Side-chain swaps in a minibinder for an ArnR1-like domain

The target is an ArnR1-like winged helix-turn-helix domain-containing protein from Nitrososphaerota.

Target sequence: MKYRDRNEIIAQILESANGNRVRLTKIMYDVYLSHTLTKEYVRLLIEKGLIEYLDGERTFKTTVKGMNFLRIHDRVQGLIVGTPTWPRAQEKGSFL

Starting binder sequence: SIEDIIQMLKDLPEFLDPFLDFLHDGTGVEKARRILERLVKKFPKFKELLELFEEIVPKVEEAMKKEEEESGGSSNQ

All structures and effects on binding here are computed, and none has been tested by experiment.

In the binder, L9 rests against target I80, while K45 lies on target L79 and hydrogen-bonds to its backbone. Is predicted binding diminished in the L9R/K45E candidate?

Result: No, it is about the same, and the starting design stays. R9 only grazes target I80, T83 and W86, E45 only grazes L79, and binder E67 loses a salt bridge to target K65. The original contacts appear dispensable.

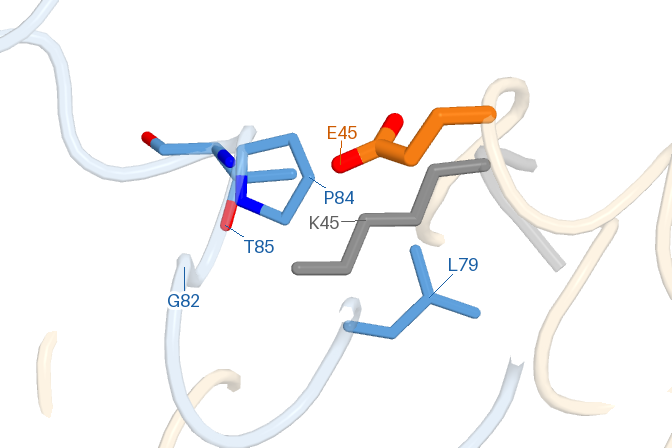
K45E near target L79, G82, P84 and T85, with the old side chain gray, the new one orange and target residues blue. Only one of the repeated predictions is pictured each time, with dashes for its possible hydrogen bonds; the text counts only contacts that most of the models share.

Binder L20 sits against target F69, and V60 brushes target N68. How does L20F/V60L rate in the prediction: helps, hurts, or neutral?

Result: It hurts badly, leaving no reliable binding arrangement, and is dropped. Both side chains grow, so crowding is plausible at either site.

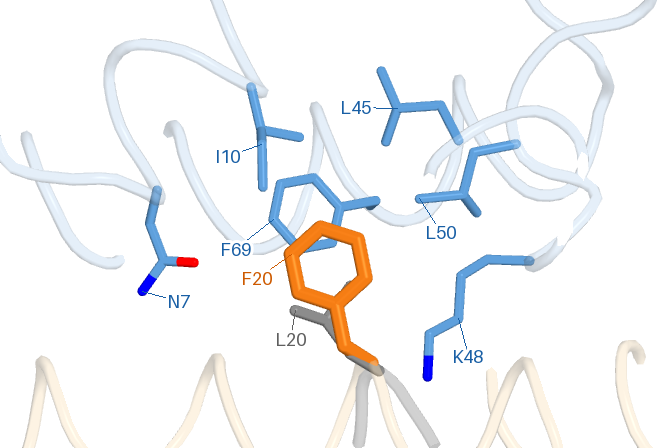
L20F among target N7, I10, L45, K48, L50 and F69.

Binder F15 covers target I72 and V76. L23 touches target L50 and F69, and its backbone hydrogen-bonds to target K65. Which label fits the predicted effect of F15Y/L23M: beneficial, detrimental, or neutral?

Result: Strongly detrimental; the binder's placement becomes uncertain. A hydroxyl may be unwelcome on this greasy surface, or flexible methionine may fit less snugly than leucine.

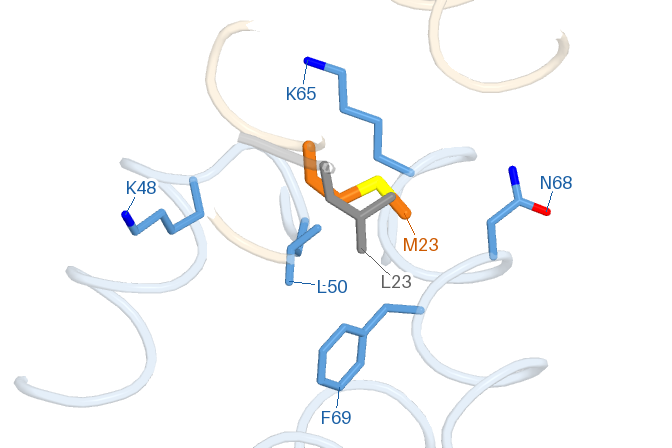
L23M beside target K48, L50, K65, N68 and F69.

Binder F46 leans on target L79, and I56 meets target N68, R71 and I72. Does F46D/I56V diminish modelled binding?

Result: Yes, greatly, and no dependable complex emerges. Aspartate puts a charge where a ring met leucine, and valine shortens a contacting side chain. Either could undermine nonpolar packing.

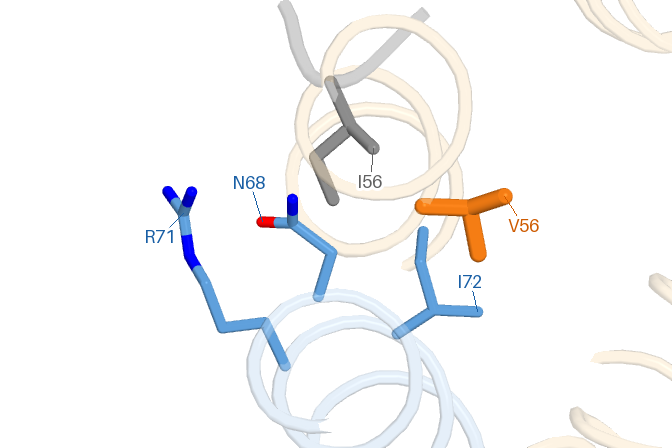
I56V overlaid on the earlier design's pose, with target N68, R71 and I72.

Binder L49 nestles among target I72, R75, V76 and L79, and L52 among target R71, I72 and R75. Is L49N/L52Y predicted to help, hurt, or be neutral?

Result: It hurts severely, with no trustworthy docking. Burying asparagine's amide without hydrogen-bond partners is a likely cost, though the bulkier tyrosine could also clash.

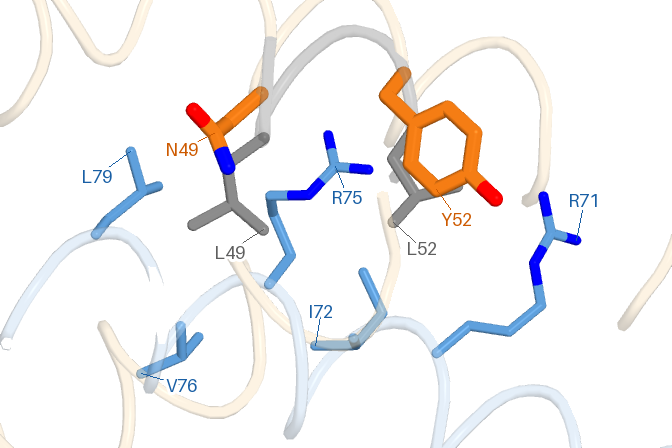
L49N/L52Y overlaid on the earlier design's pose, with target R71, I72, R75, V76 and L79.

Binder M8 just reaches target I80, and F46 contacts target L79. Is the computed effect of M8F/F46Y beneficial, detrimental, or neutral?

Result: Highly detrimental, and the binding mode is unresolved. Both aspartate and tyrosine add polarity at 46, hinting that it needs to stay nonpolar, but neither was tried alone.

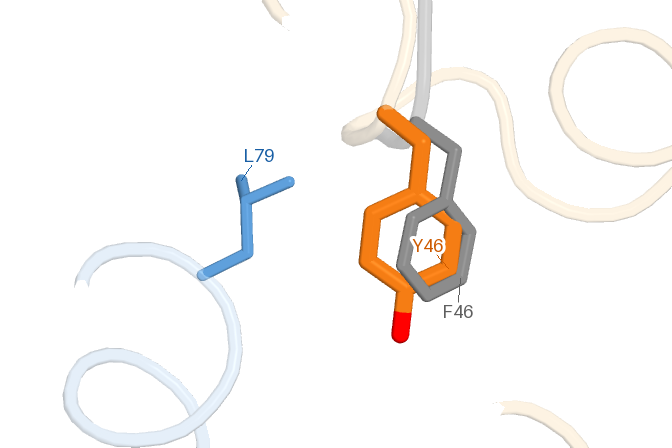
F46Y next to target L79.

Binder L9 touches target I80, while E48 lies along target R75 and forms a salt bridge with it. Is binding expected to weaken with L9F/E48Q?

Result: No; it is predicted to strengthen, and this becomes the best design so far. F9 keeps the I80 contact, and Q48 hydrogen-bonds to R75 through its backbone. Binder L49 loses target L79, and binder E67 its salt bridge to target K65. The broader ring may cover I80 more fully, but the credit cannot be divided between the swaps.

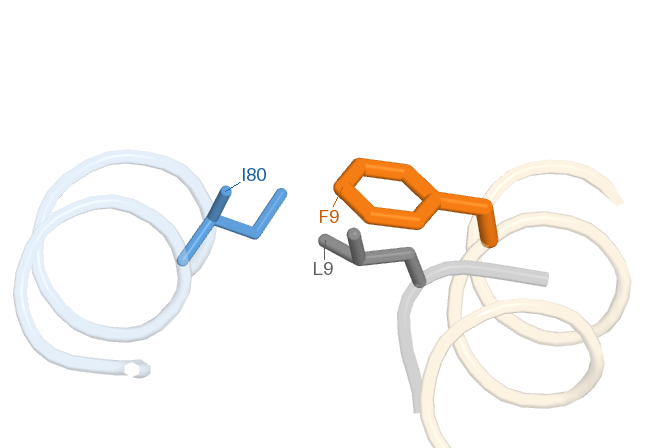
L9F against target I80.

Binder V60 skims target N68, and E67 now has no lasting partner on the target. How does V60A/E67A rate for predicted binding: helps, hurts, or neutral?

Result: It hurts greatly, and the model cannot place the binder with confidence. Such sparse contacts do not explain so large a loss.

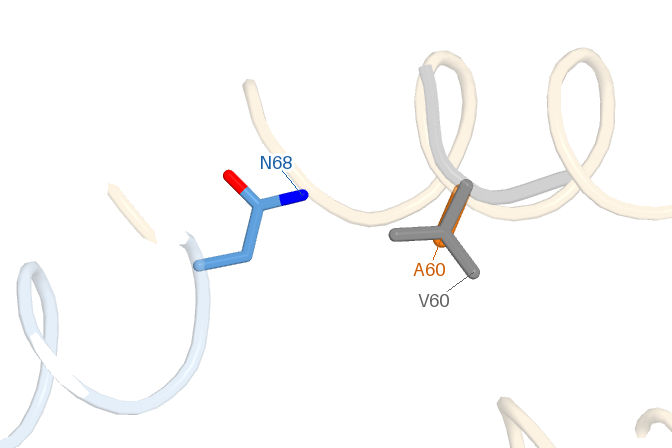
V60A overlaid on the earlier design's pose, near target N68.

Binder E55 forms a salt bridge with target R71, and V60 lightly touches target N68. Which label suits E55N/V60A in the model: beneficial, detrimental, or neutral?

Result: Very detrimental, with no convincing complex. Asparagine cannot supply the salt bridge, but V60 is also suspect. Candidates with a larger or smaller residue there have all fared poorly, so valine may fit the binder's own core.

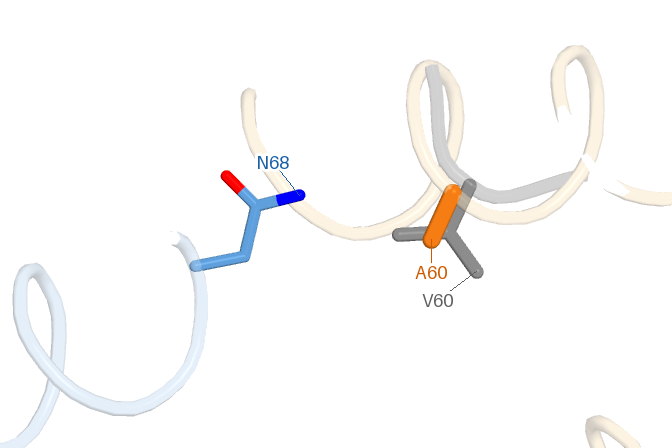
V60A from this candidate, superposed on the earlier design's pose beside target N68.

Binder A63 and K66, on the third helix, make no regular contact with the target. Is predicted binding diminished by A63M/K66A?

Result: No; it is enhanced, and both swaps are carried forward. M63 reaches target V64, A66 stays out of contact, and binder E67 regains its salt bridge to target K65. The longer nonpolar side chain probably extends the interface, while removing a lysine may ease repulsion from the target's positive face.

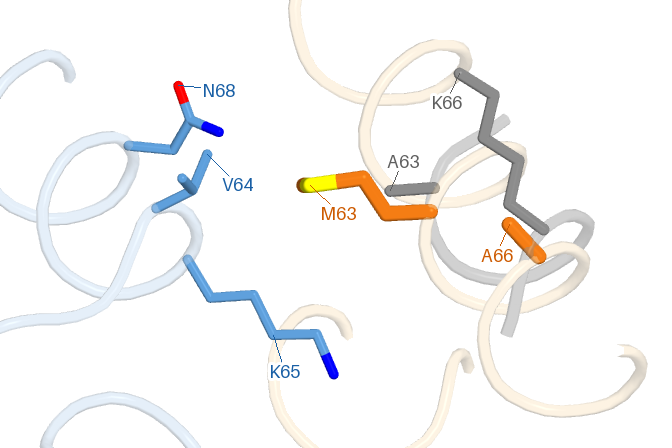
A63M/K66A with target V64, K65 and N68.

Binder L12 lies against the target's V76 region, and L20 against target F69. Does L12Y/L20M help, hurt, or leave modelled binding unchanged?

Result: It hurts heavily, and no reliable pose is found. Tyrosine may be too large or polar for its place, or methionine may fill the space beside F69 poorly.

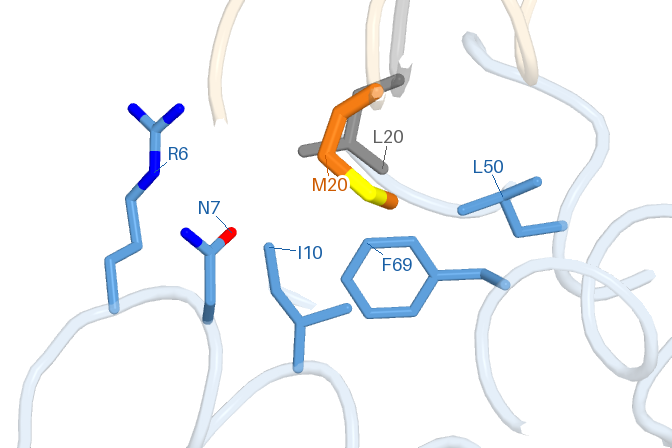
L20M overlaid on the earlier design's pose, with target R6, N7, I10, L50 and F69.

Binder I2 contacts target W86, and L20 contacts target F69. Is I2R/L20I predicted to be beneficial, detrimental, or neutral?

Result: Beneficial, making this the best design so far. R2 gives up the W86 contact, while I20 touches target K48 and L50 as well as F69. Isoleucine's compact, branched shape may suit this hollow better than the longer phenylalanine or methionine, although each came with a second swap.

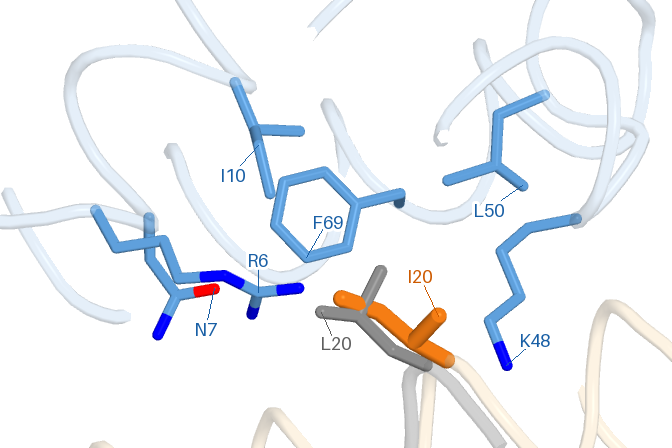
L20I among target R6, N7, I10, K48, L50 and F69.

Binder P18, in the first helix, and binder K65, in the third, both stay clear of the target. Does P18L/K65R lower the expected binding?

Result: No; it raises it, and both swaps are kept. Neither new residue engages the target, but binder L16 gains contacts with target F69 and H73, and binder D17 hydrogen-bonds to target N7. Proline disrupts helical hydrogen bonding, so replacing it may let its neighbors settle closer.

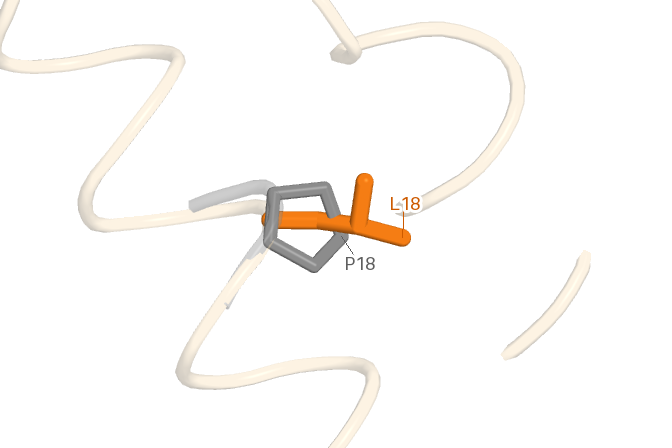
P18L, with no target residue near enough to draw.

Binder I5 touches target T83, and K45 still lies on target L79 and bonds to its backbone. What is the predicted rating for I5R/K45Q: helps, hurts, or neutral?

Result: Neutral, so it is not adopted. R5 leaves T83, and Q45 keeps the L79 contact without the hydrogen bond. On target I80, binder L12 takes over from M8. As with K45E, that hydrogen bond seems to matter little.

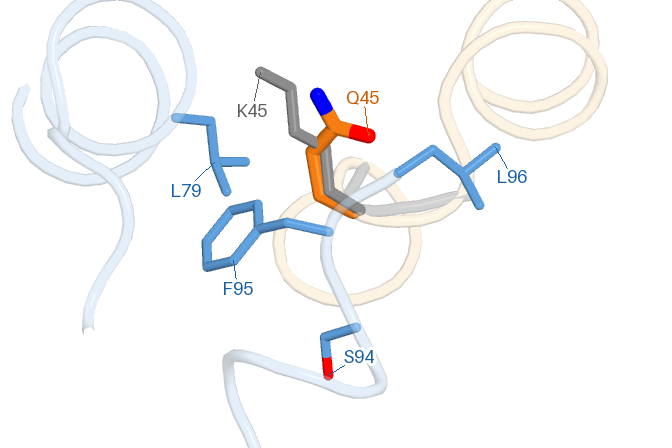
K45Q with the old binder overlaid on the new pose, showing target L79, S94, F95 and L96.

Binder K47, in the third helix, and S75, in the tail, have no persistent target contacts. Which label fits K47Q/S75P as computed: beneficial, detrimental, or neutral?

Result: Neutral, and the best design so far stands. Neither replacement engages the target, which presumably explains the lack of effect.

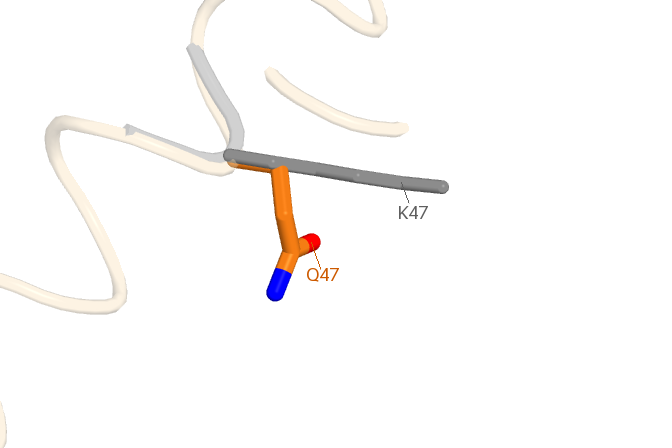
K47Q, too far from the target for any of its residues to appear.

The backbone of binder Q48 hydrogen-bonds to target R75, and M63 now spans target V64 and K65. Is modelled binding diminished in Q48D/M63F?

Result: No, it is essentially undiminished, but the swaps are not kept. D48 retains the bond, as a backbone interaction allows. F63 touches K65 but not V64, binder M64 also reaches target K65, and binder M8 leaves target I80. The changes may roughly cancel.

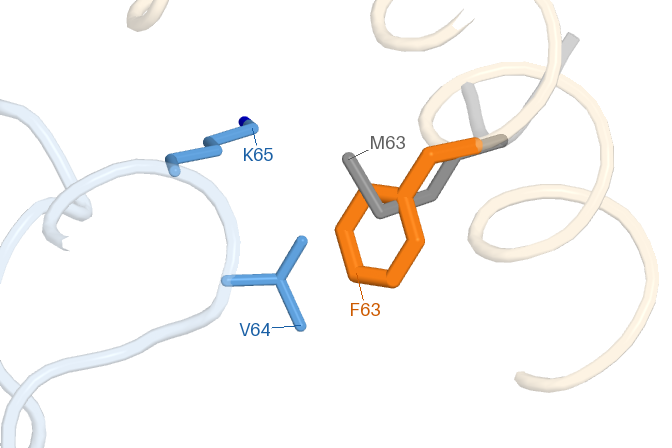
M63F beside target V64 and K65.

Binder L23 fits against target L50, K65 and F69, with a backbone hydrogen bond to that lysine; K45 contacts and hydrogen-bonds to target L79. Is L23I/K45M expected to help, hurt, or be neutral?

Result: It hurts and is set aside. I23 keeps its neighbors but loses the hydrogen bond. M45 loses its bond too, touching target L79 and T83. Binder F9 gains target W86, while M8 loses target I80 and F19 loses target N68. Since position 45 tolerated other swaps, isoleucine is the likelier cause, perhaps by nudging the backbone.

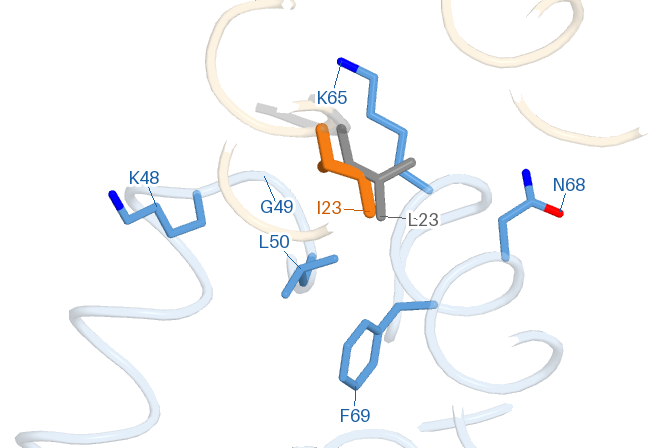
L23I among target K48, G49, L50, K65, N68 and F69.

Binder L23 has those same contacts, and L52 lies against target R71, I72 and R75. Is the predicted effect of L23F/L52M beneficial, detrimental, or neutral?

Result: Strongly detrimental, so it is dropped. Both replacements keep their neighbors, but the backbone bond to target K65 disappears, binder F19 loses target N68 and F69, and M8 loses target I80. New contacts from binder L12 to target I80 and K45 to the target G82 backbone do not compensate. Leucine's shape at 23 may be what seats this helix, though M52 could share the blame.

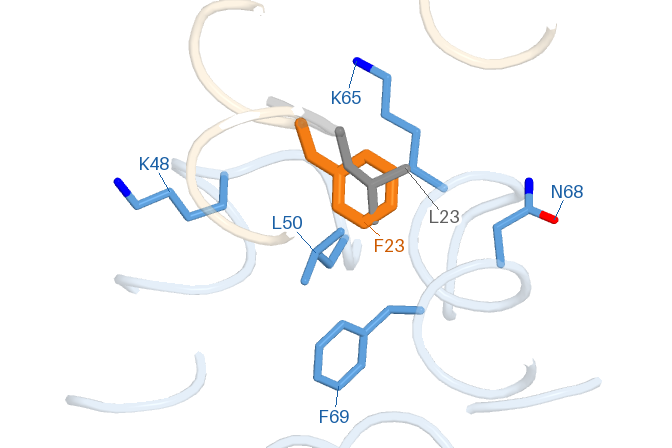
L23F among target K48, L50, K65, N68 and F69.

The best design overall carries I2R/L9F/P18L/L20I/E48Q/A63M/K65R/K66A. It is predicted to bind far better than the start, with a confidently modelled interface.

Final binder sequence: SREDIIQMFKDLPEFLDLFIDFLHDGTGVEKARRILERLVKKFPKFKQLLELFEEIVPKVEEMMRAEEEESGGSSNQ

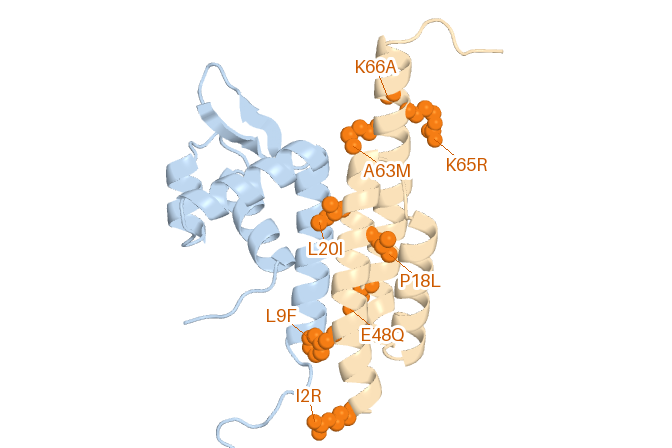
The final complex, with the target pale blue, the binder pale orange and side chains changed from the start as orange spheres.

What does this target want from a binder? The predictions favor closely fitted nonpolar side chains along its helical face from V64 to I80. From the binder's first helix, F9 covers target I80, L12 and F15 cover V76 and I72, and L16, F19, I20 and L23 surround F69. Isoleucine is favored at 20, and leucine at 23 with its backbone bond to target K65. From the third helix, F46 meets target L79, while L49, L52 and I56 gather around I72. Methionine or phenylalanine at 63 extends the contact toward target V64 or K65.

At the rim, the final model pairs binder D17, D21 and E55 with target R6, K48 and R71, so acidic residues look suitable there. Binder positions 45 and 48 accept several polar side chains, and leucine appears preferable to proline at 18.

The predictions argue against adding polarity at binder positions 12, 15, 46 and 49, longer side chains at 20, replacing L23, and resizing V60 despite its slight target contact. Because every candidate changed two residues, these single-position preferences remain inferences.